Designing a minibinder against a DUF448 domain protein

An arginine on a loop, with more arginines on the helices to either side, marked this site on the DUF448 domain-containing protein from an Actinomycetota bacterium. The starting binder was an 83-residue miniprotein. All structures and binding outcomes described here came from computation, and none was measured.

Target sequence: MTSSADLSASPTRTCVGCRTAAPQNQLLRVVLIADAVVPDLQLRQSGRGAYLHRSTACIDRAIQRRSLNRALQAQSQLNYDQLLALTSSFISPQA

Starting binder: QNNWKEVGGVNAPEKEAKELYEYLKKNIPKDKDLLLQLEPAKIYGKPLWVVELFVKDKKLAKKAEKEFDKMVDEFEALMKARQ

Structure prediction before any mutation:
Amino acid sequence: MTSSADLSASPTRTCVGCRTAAPQNQLLRVVLIADAVVPDLQLRQSGRGAYLHRSTACIDRAIQRRSLNRALQAQSQLNYDQLLALTSSFISPQA
Amino acid sequence: QNNWKEVGGVNAPEKEAKELYEYLKKNIPKDKDLLLQLEPAKIYGKPLWVVELFVKDKKLAKKAEKEFDKMVDEFEALMKARQ
Repeated sequence: MTSSADLSASPTRTCVGCRTAAPQNQLLRVVLIADAVVPDLQLRQSGRGAYLHRSTACIDRAIQRRSLNRALQAQSQLNYDQLLALTSSFISPQA
Repeated sequence: QNNWKEVGGVNAPEKEAKELYEYLKKNIPKDKDLLLQLEPAKIYGKPLWVVELFVKDKKLAKKAEKEFDKMVDEFEALMKARQ
């Protein structure tokens, strides 16, 4: 019996910001805990998740277009503080 | 109890949100199973507004989502041309 675990080690997911697919290991997973969008950096959190490129453009687009509300099935206003705190570590796009 | 499903939305400053709302109101067919809403919200700790489209019929959700996103893209292009 050959292991197929290696072939599924980085499944393809769609970034909810730009709506393009990428391997999961190239994306930031986020989950909803209460009303907060919480980064799941070690891919350990159970439950429904959403995926985003690690870029301010994709995060801002997802917030603007309310893509996380749909993907996480939020019932209330989302708190983005933790997600936005990570953006200071991203490379800024050139103007 | 709540059978309405959000299929699209935009968080924006008041002027942009109200203009988008009027644009969508003109371009979305009147239908008892579609609900377009505009309401104030607090995003990023900022006072913003939210435009949302809901559907009652789940079979319409994918089509409505695509149409909503297309119309918002069209609106954004019009606003950019106005600059």

That loop arginine, the target's Arg66, formed salt bridges with the binder's Glu6 and Glu52 and touched its Asn11 and Val50. Acidic residues on the binder's second helix faced target Arg61, Arg65 and Arg70, while its Ile43 and Tyr44 lay against target Ile63, Gln77, Tyr80 and Leu84. Each design below made substitutions in the baseline, the best binder up to that point, and was compared with it.

The first design had arginine in place of Lys5, glutamate in place of Asp69 and alanine in place of Val72, and its predicted affinity was higher. Asp69 had made a salt bridge and a backbone hydrogen bond with target Arg65. The longer glutamate bridged to both Arg65 and Arg70, so reach may have helped. Ala72 gave up most of the packing on Arg65, and position 5 had no lasting contact either way. This became the baseline.

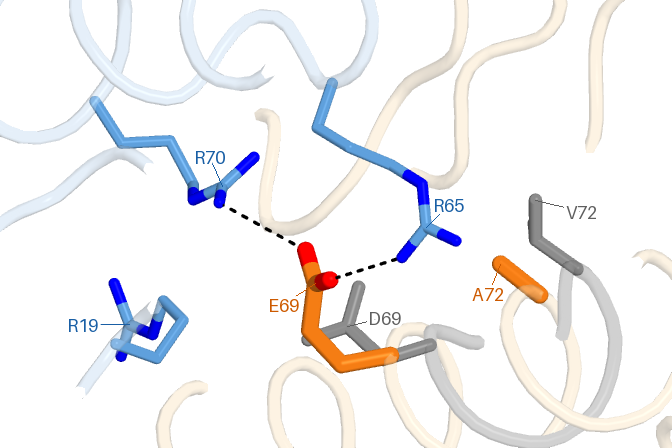
Glutamate in place of Asp69 and alanine in place of Val72, with old side chains gray, new ones orange, and target Arg19, Arg65 and Arg70 blue. These views use one predicted model apiece and draw its polar contacts as dashes; the text goes by what most predictions agree on, which may be fewer bonds.

Isoleucine in place of Ala41, with glutamine in place of Glu52, was predicted to strengthen binding. On the third strand, Gln52 still packed on target Arg66 but lost the salt bridge, which was apparently dispensable. Ile41 made no consistent contact, though nearby Ile43 picked up packing on target Ile63 and Tyr80, a possible source of the gain. Both substitutions were carried forward.

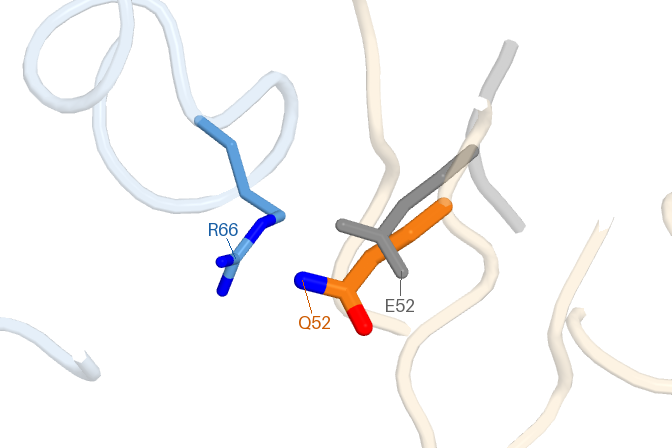
Glutamine in place of Glu52, beside target Arg66.

With lysine in place of Glu6 and glycine in place of Ala72, predicted affinity was far lower. No reliable complex emerged. Glu6, on the first strand, had paired with target Arg66, so lysine probably turned attraction into repulsion. Ala72 had only grazed the target, but glycine could have loosened its helix. The baseline stood.

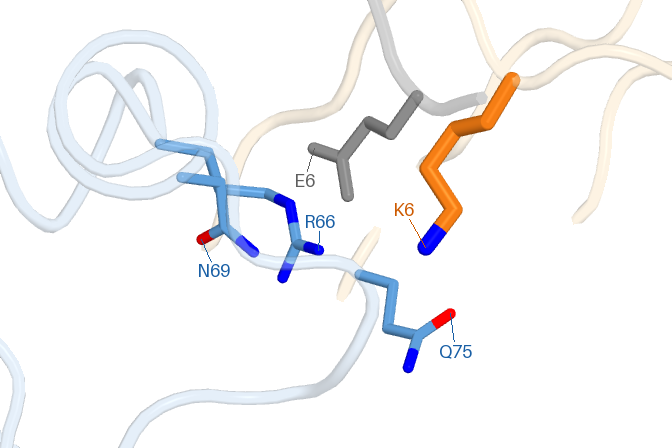
Lysine in place of Glu6, near target Arg66, Asn69 and Gln75.

Aspartate in place of Asn11, leucine in place of Ile43 and aspartate in place of Glu69 lowered predicted affinity. Asp11 gained a salt bridge with target Arg66 but lost the hydrogen bond to the Ile63 backbone, plausibly because a carboxylate lacks the amide's donor. Leu43 only brushed target Ile63 and Tyr80. Glu69 had bridged to target Arg19 and Arg65 in this baseline, and aspartate exchanged Arg65 for Arg70. None was kept.

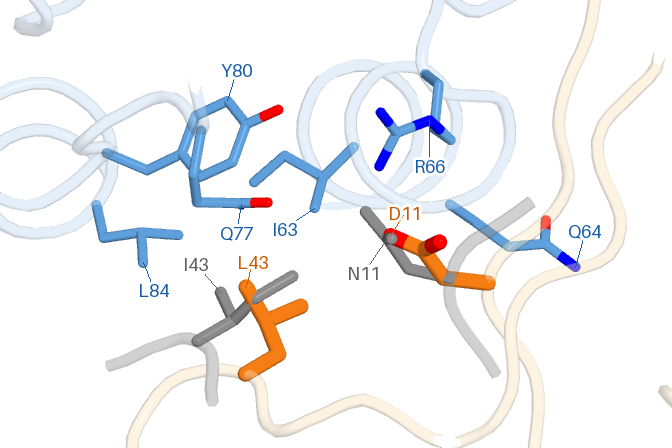
Aspartate in place of Asn11 and leucine in place of Ile43, with target Ile63, Gln64, Arg66 and Tyr80.

Next came aspartate in place of Glu6, aspartate in place of Val10 and histidine in place of Glu76, which were predicted to weaken binding greatly. Asp6 kept its charge but seemed too short to hold target Arg66, and His76 lost the salt bridges to Arg61 and Arg65. A new bridge from Asp10 to Arg65 did not rescue the design, which was dropped.

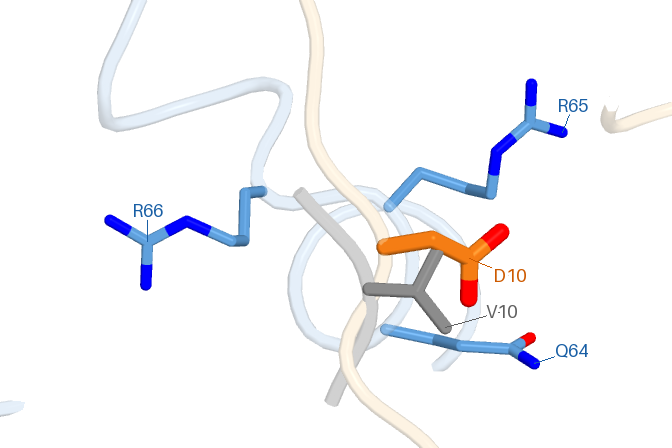
Aspartate in place of Val10, beside target Gln64, Arg65 and Arg66.

Predicted affinity was lower with tyrosine in place of both Asn11 and Gln52 and glutamate in place of Asp73. Both rings packed on target Arg66, but Tyr11 lost the hydrogen bond to the Ile63 backbone, and the binder's Ile43 and Val50 lost their packing, perhaps displaced by the bulk. Glu73 lost aspartate's salt bridges to target Arg19 and Arg65. The baseline was unchanged.

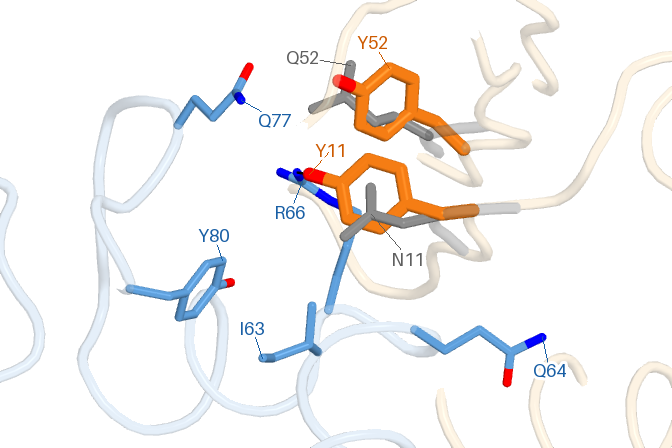
Tyrosine in place of Asn11 and Gln52, with target Ile63, Gln64, Arg66 and Gln77.

Another design put leucine in place of Glu65, alanine in place of Glu69 and tyrosine in place of Asp73, and predicted affinity fell sharply. Leu65 still packed on target Arg70 but could not pair with its charge. Ala69 and Tyr73 hardly reached Arg65, and their predecessors' bridges to it and to Arg19 were gone. Stripping acid from a helix facing arginines was the likely cost, and the design was discarded.

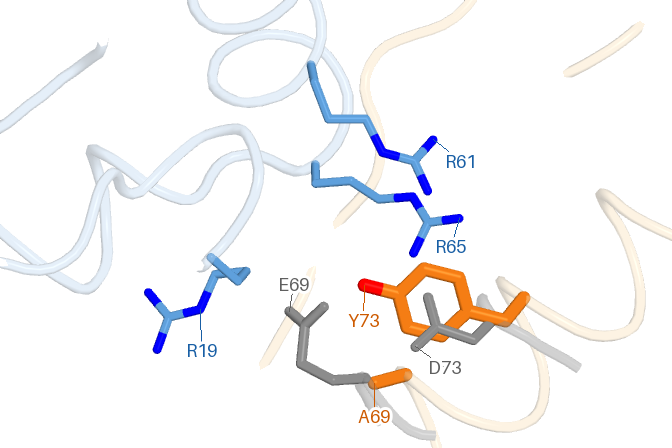
Alanine in place of Glu69 and tyrosine in place of Asp73, facing target Arg19, Arg61 and Arg65.

Alanine in place of Glu6, together with tyrosine in place of Asp73, was predicted to weaken binding. Ala6 made a backbone hydrogen bond with target Gln75 and Tyr73 packed on Arg65, but the salt bridges at both positions were lost. Neutral contacts seemed a poor exchange for them, and neither substitution was retained.

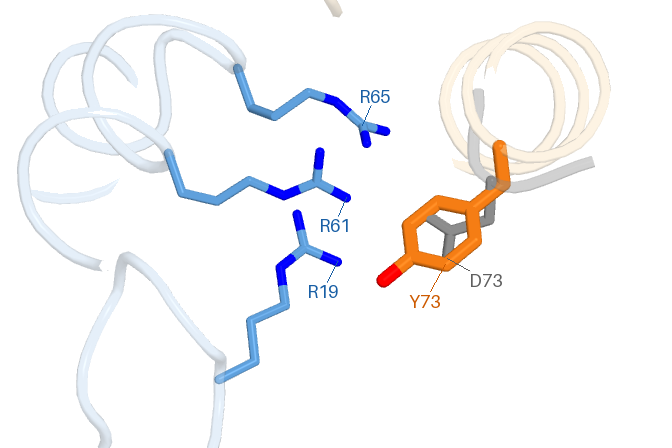
Tyrosine in place of Asp73, near target Arg19, Arg61 and Arg65.

Threonine in place of Glu6, phenylalanine in place of Val7 and glutamate in place of Asn11 gave much lower predicted affinity. The binder could not be placed with confidence. Val7 had been marginal, but the other substitutions removed side chains that held target Arg66 and the Ile63 backbone, which may explain it. The baseline remained.

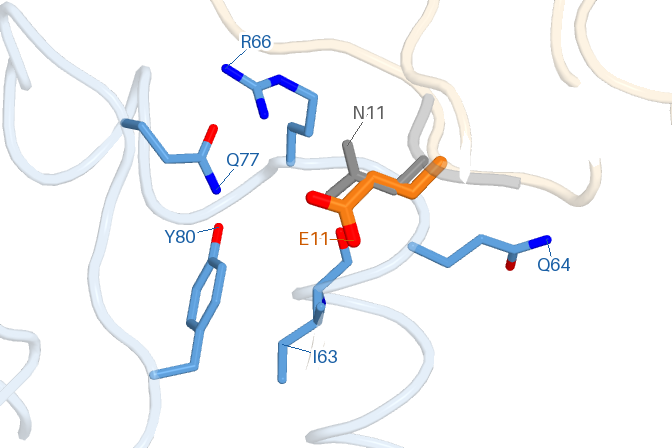
Glutamate in place of Asn11, laid onto the baseline pose with target Ile63, Gln64 and Arg66.

Glutamate in place of Gly9, tryptophan in place of Asn11 and aspartate in place of Val50 were predicted to weaken binding severely. The pose was too uncertain to read contacts from. Gly9 and Asn11 had lain along target residues 64 to 66, where larger groups might not fit, and Val50 had offered Arg66 a nonpolar surface. All were set aside.

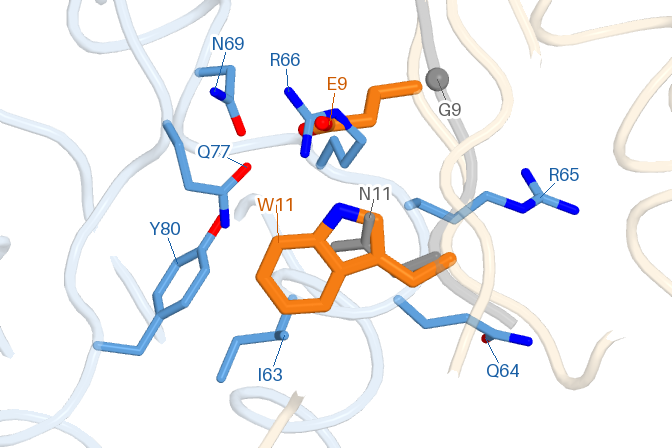
Glutamate in place of Gly9 and tryptophan in place of Asn11, laid onto the baseline pose by target Ile63, Gln64, Arg65 and Arg66.

For histidine in place of Val10 and glutamine in place of Asn11, predicted affinity was lower. Gln11 reproduced asparagine's contacts, and His10 added packing on target Gln64 and a hydrogen bond to Arg65, so the local contacts did not explain the result. Farther away, the binder's Ile43 and Gln52 lost their packing, suggesting a shifted fit. The baseline held.

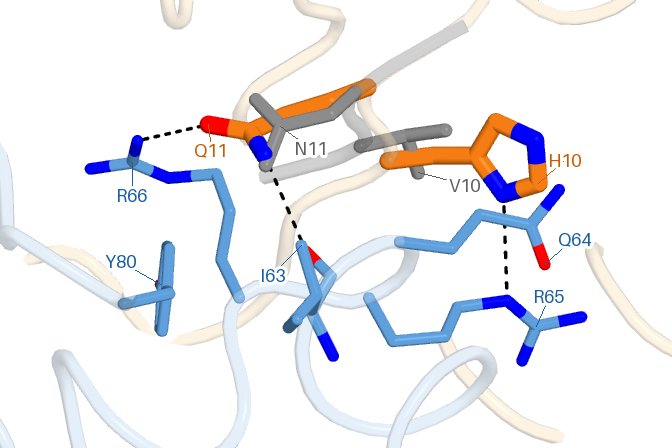
Histidine in place of Val10 and glutamine in place of Asn11, with target Ile63, Gln64, Arg65 and Arg66.

Methionine in place of Ile43, asparagine in place of Val50 and glutamate in place of Asp73 reduced predicted affinity. Met43 packed on target Ile63 but no longer on Tyr80. Asn50 still touched Arg66, although the binder's Asn11 lost hold of that arginine. Glu73 again lost the salt bridges, suggesting that length mattered here as well as charge. These were not adopted.

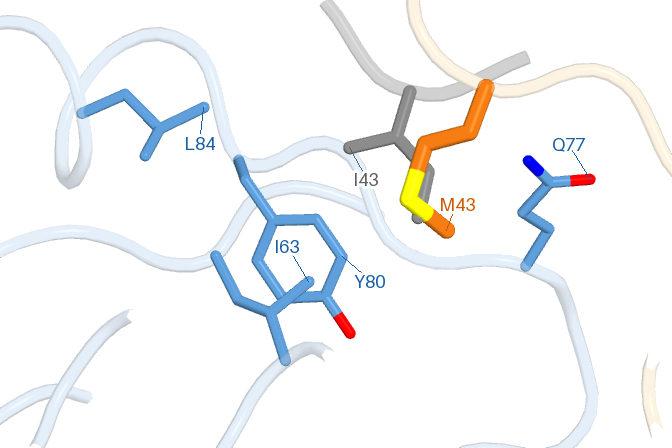
Methionine in place of Ile43, with target Ile63, Gln77, Tyr80 and Leu84.

Phenylalanine in place of Trp4, arginine in place of Leu35 and alanine in place of Val50 were predicted to strengthen binding. Positions 4 and 35 had no persistent target contact before or after. Ala50 largely withdrew from target Arg66, and the binder's Ile43 left Ile63, but its Glu39 and Gln52 gained hydrogen bonds to target Gln77. The smaller side chain may have made room for these, though its effect was not isolated. This became the baseline.

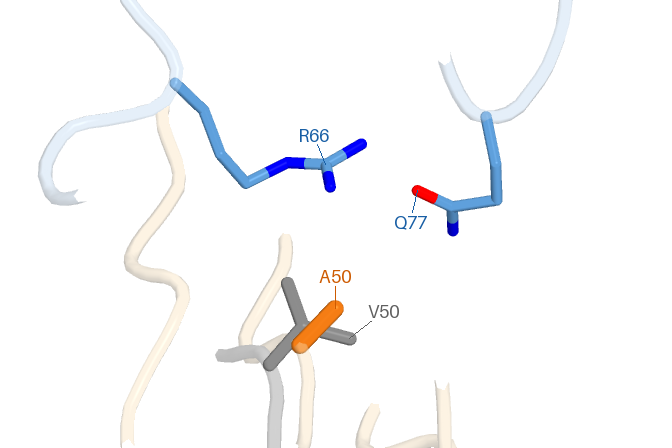
Alanine in place of Val50, near target Arg66 and Gln77.

With tyrosine in place of Glu6, phenylalanine in place of Glu39 and tryptophan in place of Ala50, predicted affinity dropped steeply. No dependable pose was found. The glutamates had bound target Arg66 and Gln77, and tryptophan probably crowded the space beside those same residues. The design was abandoned.

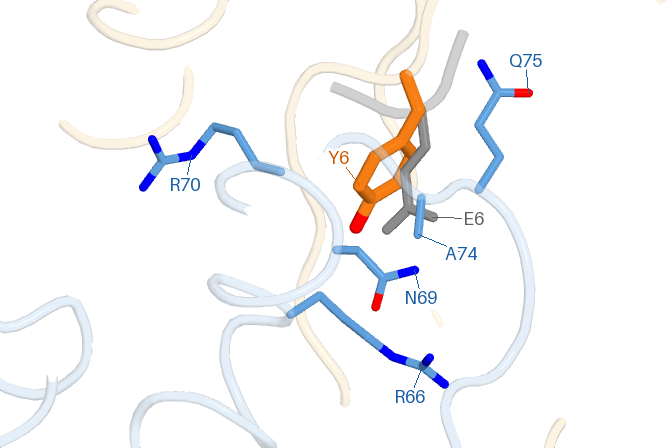
Tyrosine in place of Glu6, with target Arg66, Asn69, Arg70 and Gln75.

Leucine in place of Val7, alanine in place of Gly9 and isoleucine in place of Val51 were predicted to weaken binding drastically. No convincing complex formed. The original residues had only skimmed the target around Arg66 and Arg70, so lost contacts offered little explanation. Each substitution added bulk, and Gly9 may have needed a backbone shape that alanine resists. The baseline stayed.

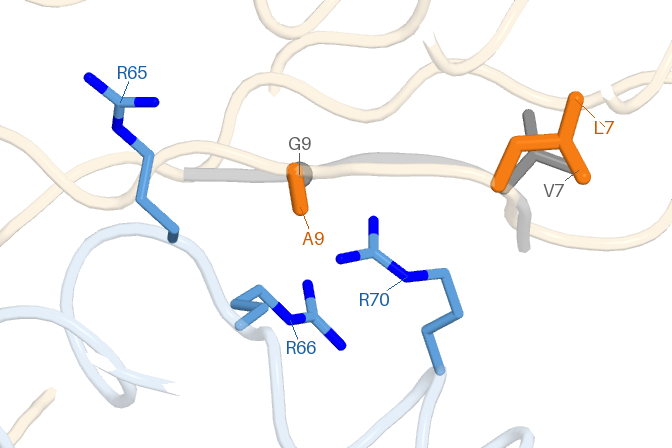
Leucine in place of Val7 and alanine in place of Gly9, beside target Arg65, Arg66 and Arg70.

Glutamine in place of Glu6 and arginine in place of Gln52 left predicted affinity far lower. Gln6 lost the salt bridge to target Arg66. Arg52, probably repelled by that arginine, lost both its packing there and the hydrogen bond to Gln77. The binder's Asn11 also let go of Arg66, and its Glu39 of Gln77. Neither substitution was kept.

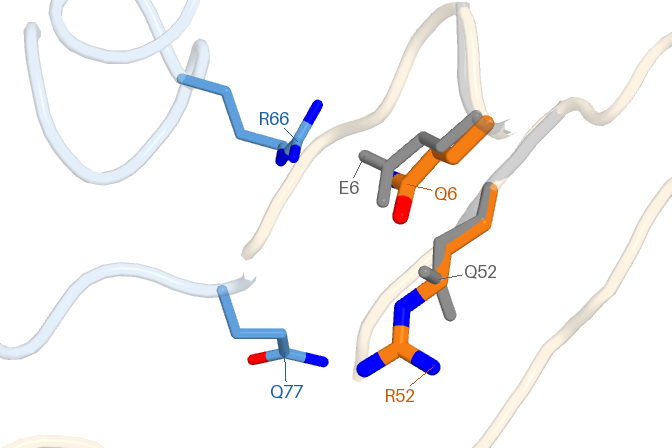
Glutamine in place of Glu6 and arginine in place of Gln52, with the old binder laid onto the new pose by target Arg66 and Gln77.

The best design was therefore the baseline carrying Phe4, Arg5, Arg35, Ile41, Ala50, Gln52, Glu69 and Ala72. Its predicted affinity was far higher than the starting binder's, and its interface was modelled confidently.

Final binder: QNNFREVGGVNAPEKEAKELYEYLKKNIPKDKDLRLQLEPIKIYGKPLWAVQLFVKDKKLAKKAEKEFEKMADEFEALMKARQ

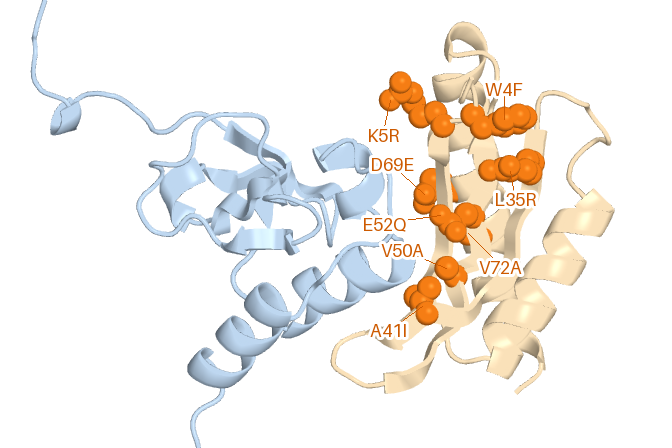
The final complex, with the target pale blue, the binder pale orange and side chains differing from the start as orange spheres.

The predictions favored a binder that held target Arg66 with glutamate at position 6, asparagine at 11 and neutral glutamine at 52, with Asn11 also bonding to the backbone of target Ile63 and Gln64. Every design replacing Glu6 or Asn11 fared worse, though always with other substitutions present. On the second helix they favored glutamates at 65, 69 and 76 and aspartate at 73, facing target Arg61, Arg65 and Arg70. The remaining surface suited polar partners for target Gln77 at 39 and 52, and nonpolar packing from Ile41, Ile43 and Tyr44 on target Gln77, Tyr80, Asp81 and Leu84. The predictions argued against positive charge beside Arg66, neutralizing the acidic helix, and added bulk at binder positions 9, 11 and 50.